User: How can a nanobody grip a surface where acidic side chains sit among greasy ones, across helices and loops? The target is a bacterial phosphoenolpyruvate--glycerone phosphotransferase.

Target sequence: MISFVIVSHSQKLAEGVVELASQVKAETCKIVAAAGVNNPENPIGTDAIKIMQAVEEVFSPDGTIIFVDLGSAILSAETALDLLSSTMAKKVKICYAPLVEGTLSAVVAASAGDSMEAVLAEANSAADVKLSMSI

Starting nanobody: QVQLQESGGGLVQPGGSLRLSCAASGSIISDYITGWYRQPPGKQREWVATILRRGGLLYADSVKGRFAISRDNAKNTVYLQMNDLKPEDTAVYYCNALSREENSWGQGTQVTVSS

This is the structural model for those sequences.
């Protein structure tokens, strides 16, 4: 079953997304928050270690998806992939879909037993559906 | 543990170039994610550029197209080529090496860009 890591500059935002997703996911679907830039003197790599540890905690042989909110979170997630073993990194994807809508769509698809490709497609289409409804 | 020594800083006119070096000892630099950071006068340290262990290159928007990070594994050294330097590039430049177990910093090298 696909697992998830939610990355945000805001601890409360990441935890809120996890809370919302937990209301609609299967109990066996693992999701965790990895959040916060705590010290501007630290390299982006300090946040990357938090992300890497979160991925290792919820890692699935079926795949793990990292959701990100902002540009510096993207850099930290890319760095976290580089810190993983090559075997583990091959099973991890970063998803740039909208954090809330993308995560909710993805956890529903993952809970149905969908593949990494199908879960990513659902996450990425979430923005299109929301945008078309707002005409 | 990796020890880092920066060099190559100095005084340069706007539009000029410098190459910073980060020589590593005690460990193999290619086992680390290596980055350059800078601290402008009176400001907090900020990220400049990163070279990943697998060779990926990342840059801050403020330096894209002007700065280039590279690594020479034979010399155990990471470089920052800085072109088209501007007064706002004036800072102490720090090298950082990151692994799962280590987060190491050099002592820094001063770069001053003034007319």
């Amino acid at each position: 079953m696909i697992s998830f890591v939610i990355v945000s500059h805001s601890q409360k935002l990441a935890e809120g997304v996890v809370e919302l997703a937990s209301q609609v996911k299967a109990e066996t679907c693992k999701i965790v928050a990895a959040a916060g830039v705590n010290n501007p003197e630290n390299p982006i790599g300090t946040d990357a270690i938090k992300i890497m540890q979160a991925v290792e905690e919820v890692f699935s042989p079926d795949g793990t998806i990292i959701f990100v909110d902002l540009g510096s979170a993207i850099l930290s997630a890319e760095t976290a992939l580089d810190l993983l073993s090559s075997t583990m990194a091959k099973k991890v994807k970063i998803c740039y879909a909208p954090l809330v809508e993308g995560t909710l769509s993805a956890v529903v698809a993952a809970s149905a037993g969908d593949s990494m490709e199908a879960v990513l497609a659902e996450a990425n289409s979430a923005a299109d559906v929301k945008l078309s409804m707002s005409i | 543990q990796v020890q880092l020594q920066e060099s190559g800083g100095g005084l340069v006119q706007p539009g000029g170039s410098l190459r910073l070096s980060c020589a590593a000892s005690g460990s193999i630099i290619s086992d680390y994610i290596t980055g350059w950071y800078r601290q402008p006068p009176g400001k907090q340290r900020e990220w400049v550029a990163t070279i990943l262990r697998r060779g990926g290159l990342l840059y801050a928007d403020s330096v894209k197209g002007r700065f280039a990070i590279s690594r020479d594994n034979a010399k155990n050294t990471v470089y920052l080529q800085m072109n088209d330097l501007k007064p706002e590039d004036t800072a102490v430049y720090y090298c950082n090496a990151l692994s799962r177990e280590e987060n190491s910093w050099g002592q820094g090298t001063q770069v001053t860009v003034s007319s």

Advisor: It has to cover nonpolar groups without stranding charges away from water. The structures here are computed, and so is every verdict on whether a change helps, harms or maintains binding; nothing is measured.

The target's helices present Met52, Leu75, Thr79 and Leu83 alongside the acidic Glu56, Glu78 and Asp82, while a loop carries Ile44 and Gly45. Numbering runs sequentially along each chain, with no antibody scheme. Each step starts from the working design, the best one so far.

User: What happens with Leu98 to Val and Asn103 to Phe in the binder's CDR3?

Advisor: The pair is inferior by the score. Leu98 originally rests against target Gly45, and Asn103 grazes target Asn42 and Thr46. The variant cannot be placed reliably, so contacts do not explain the loss, and neither substitution is kept.

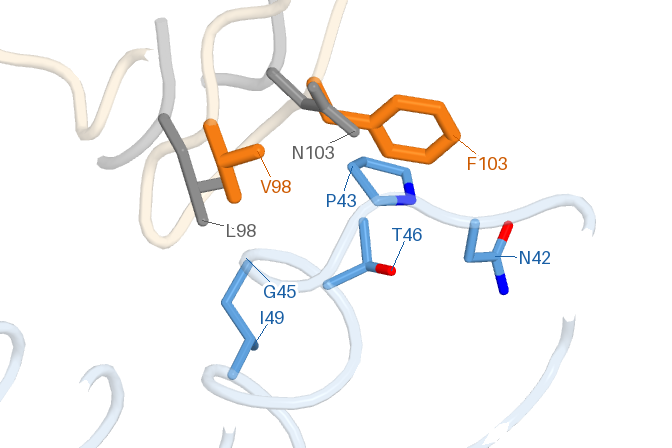
Leu98 to Val and Asn103 to Phe near target Asn42, Gly45 and Thr46, with old side chains gray, new ones orange and target residues blue. Each close-up shows one of several predicted models, with close polar atoms joined by dashes; the text goes by what most predictions agree on, which may be fewer bonds.

User: And Leu52 to Val, in CDR2?

Advisor: The modelled interaction gets much weaker. Binder Leu52 lies against target Thr79 and Asp82, whereas the valine variant has no dependable arrangement. Valine is shorter and branches nearer the backbone, so it may fail to reach the helix. Leucine stays.

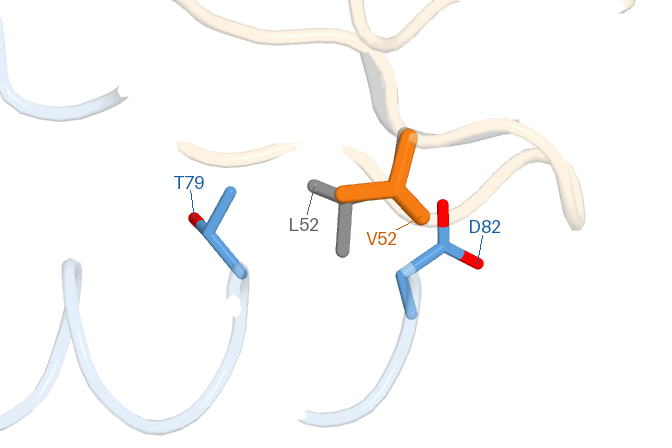
Leu52 to Val beside target Thr79 and Asp82.

User: What about Arg54 to Leu in the same loop?

Advisor: It is predicted to be severely damaging. Arg54 forms a salt bridge with target Asp82 and hydrogen bonds to the backbone of Asp82 and Leu84. A leucine side chain can do neither, which plausibly explains why the model finds no convincing complex. The starting design stands.

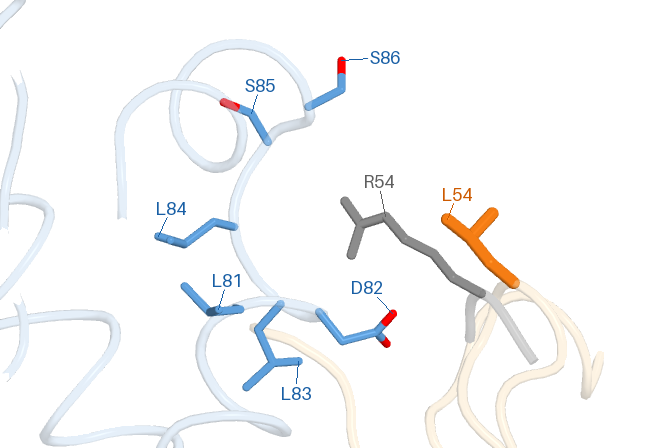
Arg54 to Leu with the target stretch from Leu81 to Ser86.

User: Suppose Asp31 to Glu in CDR1 comes with Leu52 to Phe.

Advisor: That combination is superior by the score and becomes the working design. Binder position 31 has no steady target contact with either acid. Phe52 retains the contacts with target Thr79 and Asp82 and also reaches Glu78, although framework Trp47 loses touch with target Ile44. The broad ring probably covers the helix better, but neither substitution is tested alone, so the credit cannot be assigned.

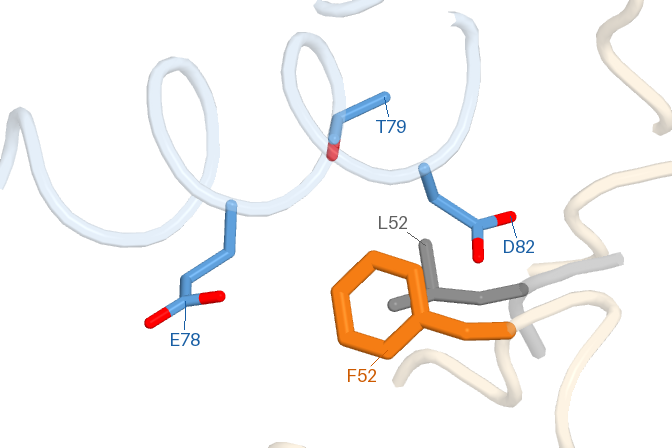
Leu52 to Phe beside target Glu78, Thr79 and Asp82.

User: How do Ile33 to Tyr in CDR1 and Arg53 to Tyr in CDR2 fare?

Advisor: This variant is far less likely to bind, by the model, and is dropped. Ile33 nestles against target Thr79, Asp82 and Leu83, while Arg53 holds Asp82 through a salt bridge and hydrogen bonds. No trustworthy placement emerges for the variant. Crowding at 33, lost charge at 53, or both could be responsible.

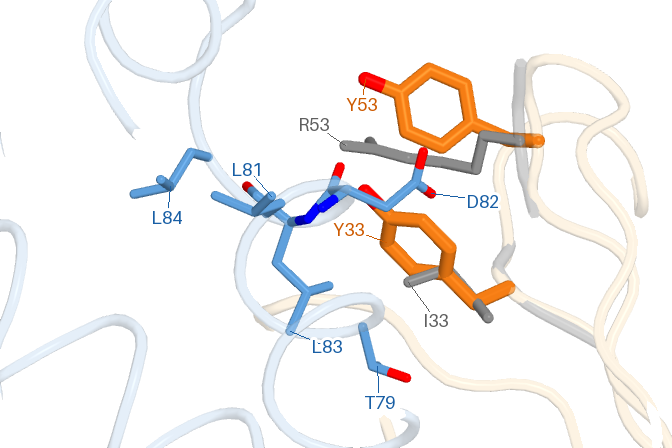
Ile33 to Tyr and Arg53 to Tyr laid onto the earlier design's pose, near target Thr79, Asp82 and Leu83.

User: What do Ile33 to Pro and Arg54 to Gly do?

Advisor: They make the modelled interaction much weaker, so the working design is unchanged. Ile33's fit against the target helix and Arg54's salt bridge to Asp82 give way to an uncertain complex. Glycine removes the charge and proline restricts the backbone, but their effects cannot be separated.

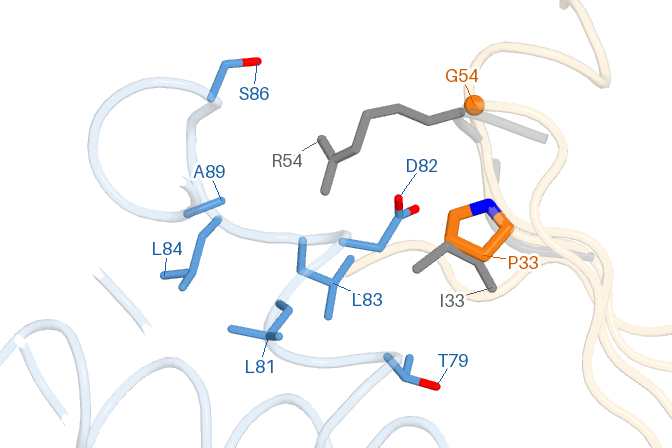
Ile33 to Pro and Arg54 to Gly laid onto the earlier design's pose, near target Thr79, Asp82 and Leu83.

User: And Ile33 to Val by itself?

Advisor: This substitution is predicted to be advantageous and is carried forward. Valine touches the same target residues, Thr79, Asp82 and Leu83. The gains appear elsewhere: binder Arg53 and Leu98 now meet target Leu83, and Arg53 hydrogen bonds to the backbone of Leu84. Trimming a methyl group may let these neighbours settle closer to the helix.

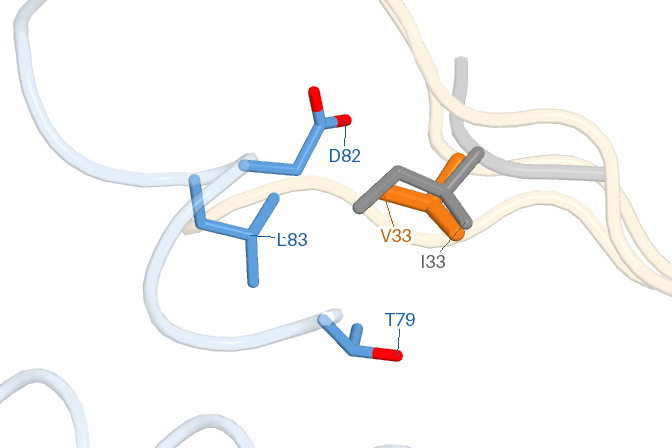
Ile33 to Val beside target Thr79, Asp82 and Leu83.

User: What comes of Asn103 to Gln in CDR3?

Advisor: The modelled interaction gets stronger, and Gln103 joins the working design. Asparagine only brushes target Pro43 and Gly45, whereas glutamine hydrogen bonds to the backbone of Ile44. The extra methylene seems to bring the same amide chemistry within reach of the target loop.

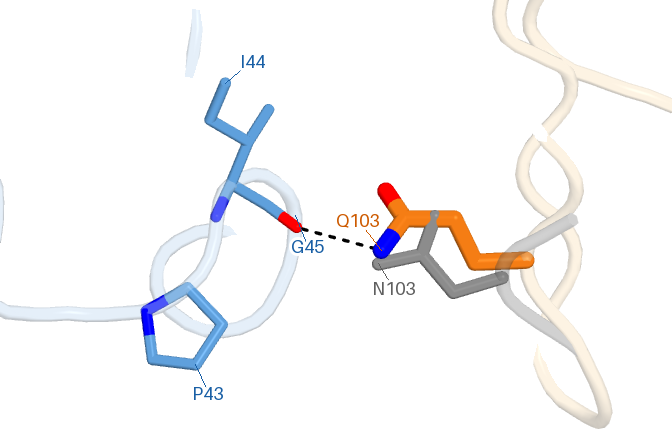
Asn103 to Gln beside target Pro43, Ile44 and Gly45.

User: What if the binder takes Arg53 to Trp and Arg54 to Ile?

Advisor: The result is far inferior by the score, and both arginines stay. Each forms a salt bridge with target Asp82, and between them they hydrogen bond to the backbone from Leu81 to Leu84. The variant has no well-defined position on the target. A helix end exposes carbonyl oxygens, which probably suit positively charged donors much better than these hydrophobic replacements.

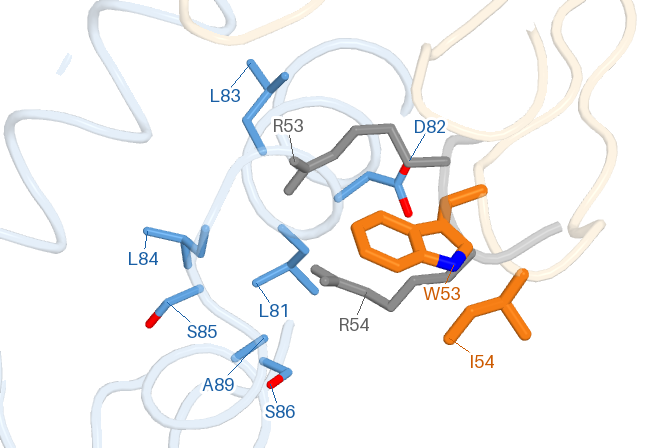
Arg53 to Trp and Arg54 to Ile with target Leu81 through Ser86 and Ala89.

User: How about Leu58 to Ile in CDR2 with Leu98 to Phe?

Advisor: Together they are predicted to be highly damaging and are discarded. Binder position 58 still meets target Leu75. Phe98 keeps target Leu83 and adds Gly45, Ile49 and Thr79. However, binder Val33 loses Leu83, and Arg53 and Arg54 lose hydrogen bonds to the target backbone at Leu84 and Leu81, respectively. The ring may wedge the binder away from the helix end, though Ile58 could also contribute.

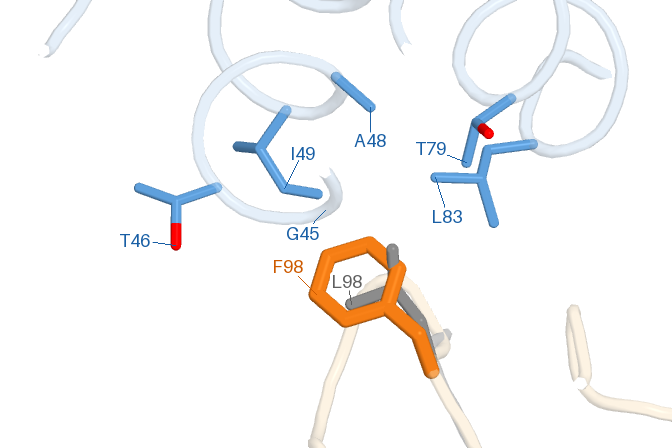
Leu98 to Phe among target Gly45, Ile49, Thr79 and Leu83.

User: And Leu58 to Tyr with Arg100 to Tyr in CDR3?

Advisor: By the model, binding becomes far less likely, so neither is adopted. Leu58 covers target Leu75, while Arg100 lies along target Met52 and forms a salt bridge with Glu56. Tyrosine cannot supply that charge, but without a credible structure the blame cannot be divided.

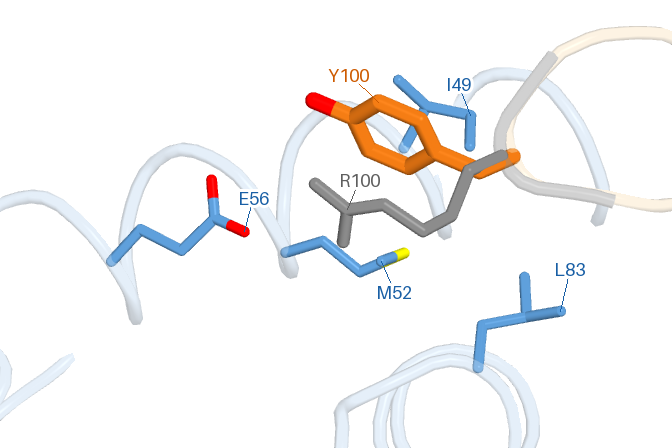
Arg100 to Tyr near target Ile49, Met52, Glu56 and Leu83.

User: What does the binder's Phe52 to Tyr do?

Advisor: Tyrosine is inferior by the score, and phenylalanine stays. The ring still covers target Glu78, Thr79 and Asp82, and it adds a hydrogen bond to Thr79. The contacts therefore do not explain the loss. Possibly, taking the hydroxyl out of water costs more than the bond returns.

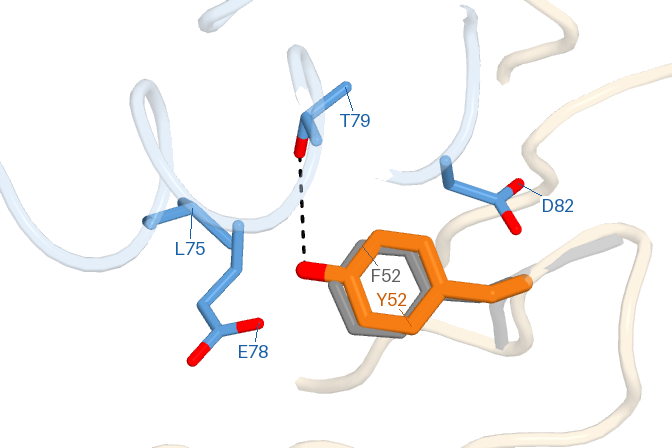
Phe52 to Tyr beside target Leu75, Glu78, Thr79 and Asp82.

User: What about Arg100 to Leu alone?

Advisor: The modelled interaction gets weaker, so arginine is retained. Leucine keeps target Met52 and reaches Leu83, but gives up the salt bridge to Glu56. Binder Leu98 also loses Leu83, and Arg53 loses its bond to the target backbone at Leu84. The new greasy contact apparently cannot repay those losses.

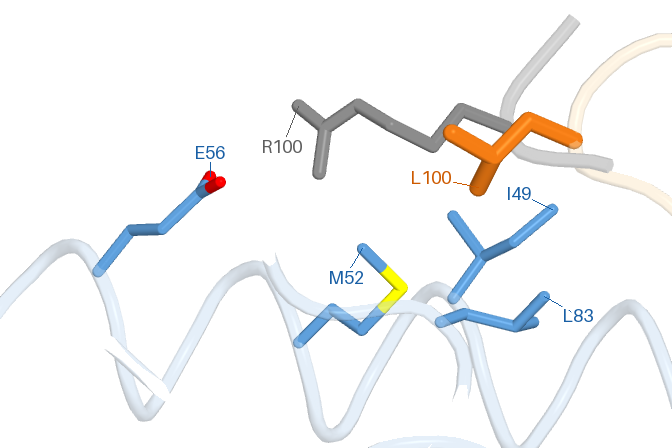
Arg100 to Leu near target Ile49, Met52, Glu56 and Leu83.

User: And Arg100 to Gly?

Advisor: It is predicted to be damaging and is not kept. This position's contacts with target Met52 and Glu56 vanish, and the binder sits differently, with the Gly100 backbone hydrogen bonding to target Asp128. This suggests that a side chain here helps set the binder's orientation.

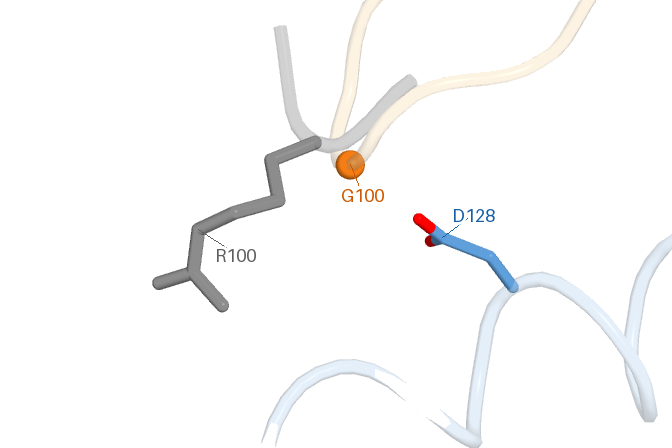
Arg100 to Gly near target Asp128, with the old binder laid onto the new pose.

User: What happens with Val33 to Ile, now that the binder has Gln103?

Advisor: Restoring isoleucine makes the design less likely to bind, by the model. Position 33 still meets target Thr79, Asp82 and Leu83. Binder Arg100 gains contact with Leu83, but Arg53 and Leu98 no longer lean on it, and Arg54 loses its bond to the backbone of target Leu81. Valine stays, and again its smaller size seems to help its neighbours.

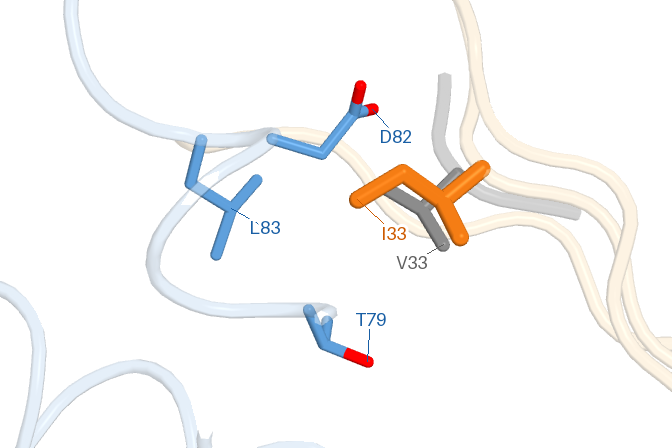
Val33 to Ile beside target Thr79, Asp82 and Leu83.

User: How does Ser99 to Pro in CDR3 turn out?

Advisor: This step is far inferior by the score, and serine remains. Ser99 only skims target Ile49 and Leu83, and the proline variant cannot be positioned with confidence. Such light contacts hardly explain the loss; proline may instead distort the loop that presents binder Leu98 and Arg100.

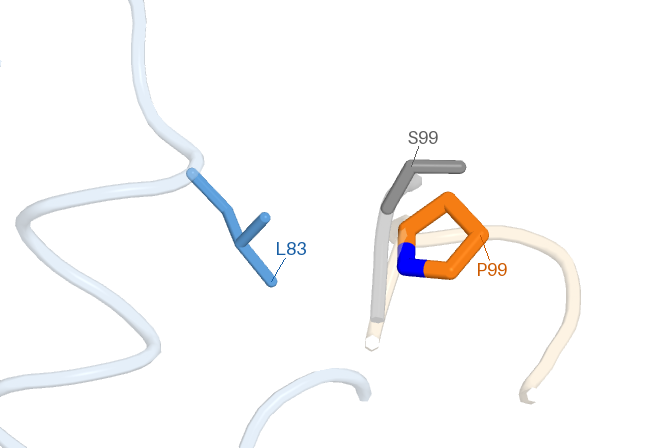
Ser99 to Pro laid onto the earlier design's pose, near target Leu83.

User: And Arg53 to Lys together with Leu98 to Tyr?

Advisor: The modelled interaction gets much weaker, and the pair is set aside. Lys53 still touches target Asp82 and bonds to it through its own backbone, but lacks arginine's salt bridge, Leu83 contact and bonds to the target backbone from Asp82 to Leu84. Tyr98 keeps target Leu83, adds Ile44, Gly45 and Ile49, and hydrogen bonds to the Gly45 backbone. Binder Tyr37 gains target Pro43, while binder Val33 loses Leu83. Losing arginine's branched set of donors, adding bulk at 98, or both may outweigh the gains.

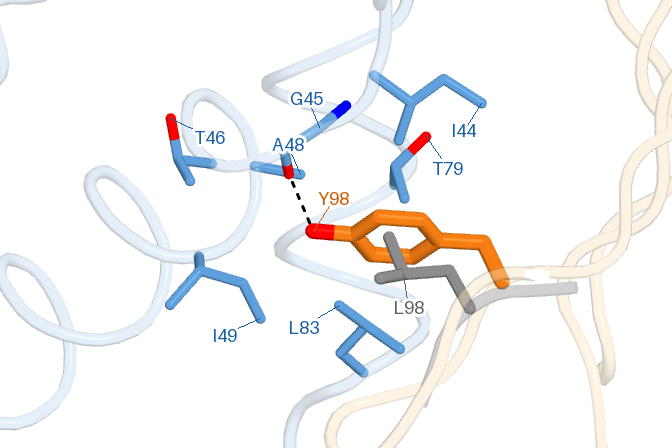
Leu98 to Tyr among target Ile44, Gly45, Ile49 and Leu83.

User: Which design comes out best overall?

Advisor: The one carrying Asp31 to Glu, Ile33 to Val, Leu52 to Phe and Asn103 to Gln. It is far superior to the start by the score, and its interface is predicted with moderate confidence.

Its sequence: QVQLQESGGGLVQPGGSLRLSCAASGSIISEYVTGWYRQPPGKQREWVATIFRRGGLLYADSVKGRFAISRDNAKNTVYLQMNDLKPEDTAVYYCNALSREEQSWGQGTQVTVSS

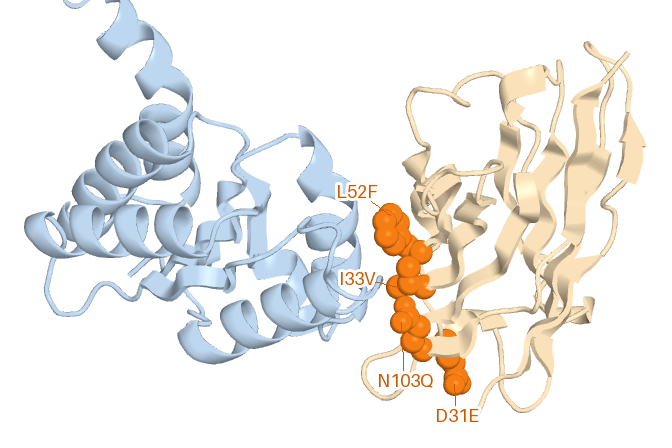
The whole final complex, with the target pale blue, the binder pale orange and side chains that differ from the start as orange spheres.

User: What does this target want from a binder?

Advisor: The predictions favor arginines at binder positions 53 and 54, pairing with target Asp82 and the backbone at the helix end, and another at 100, spanning target Met52 and Glu56. Along the helix, they favor valine over isoleucine at binder 33 and phenylalanine over tyrosine at binder 52. At 103, they favor glutamine, whose amide reaches the backbone of target Ile44.

Around these, binder Trp47, Thr50 and Leu58 cover target Leu75, binder Tyr37 and Trp105 meet target Ile44, and binder Leu98 meets target Leu83, though no step isolates their contributions.

The predictions argue against removing the arginines, shortening 52 to valine or putting proline at 99. Aromatic rings at 98 also look unfavorable, although they appear only alongside other substitutions. Extra contacts alone are a poor guide: the favored designs add them while preserving the charge pairs and backbone hydrogen bonds around target Asp82.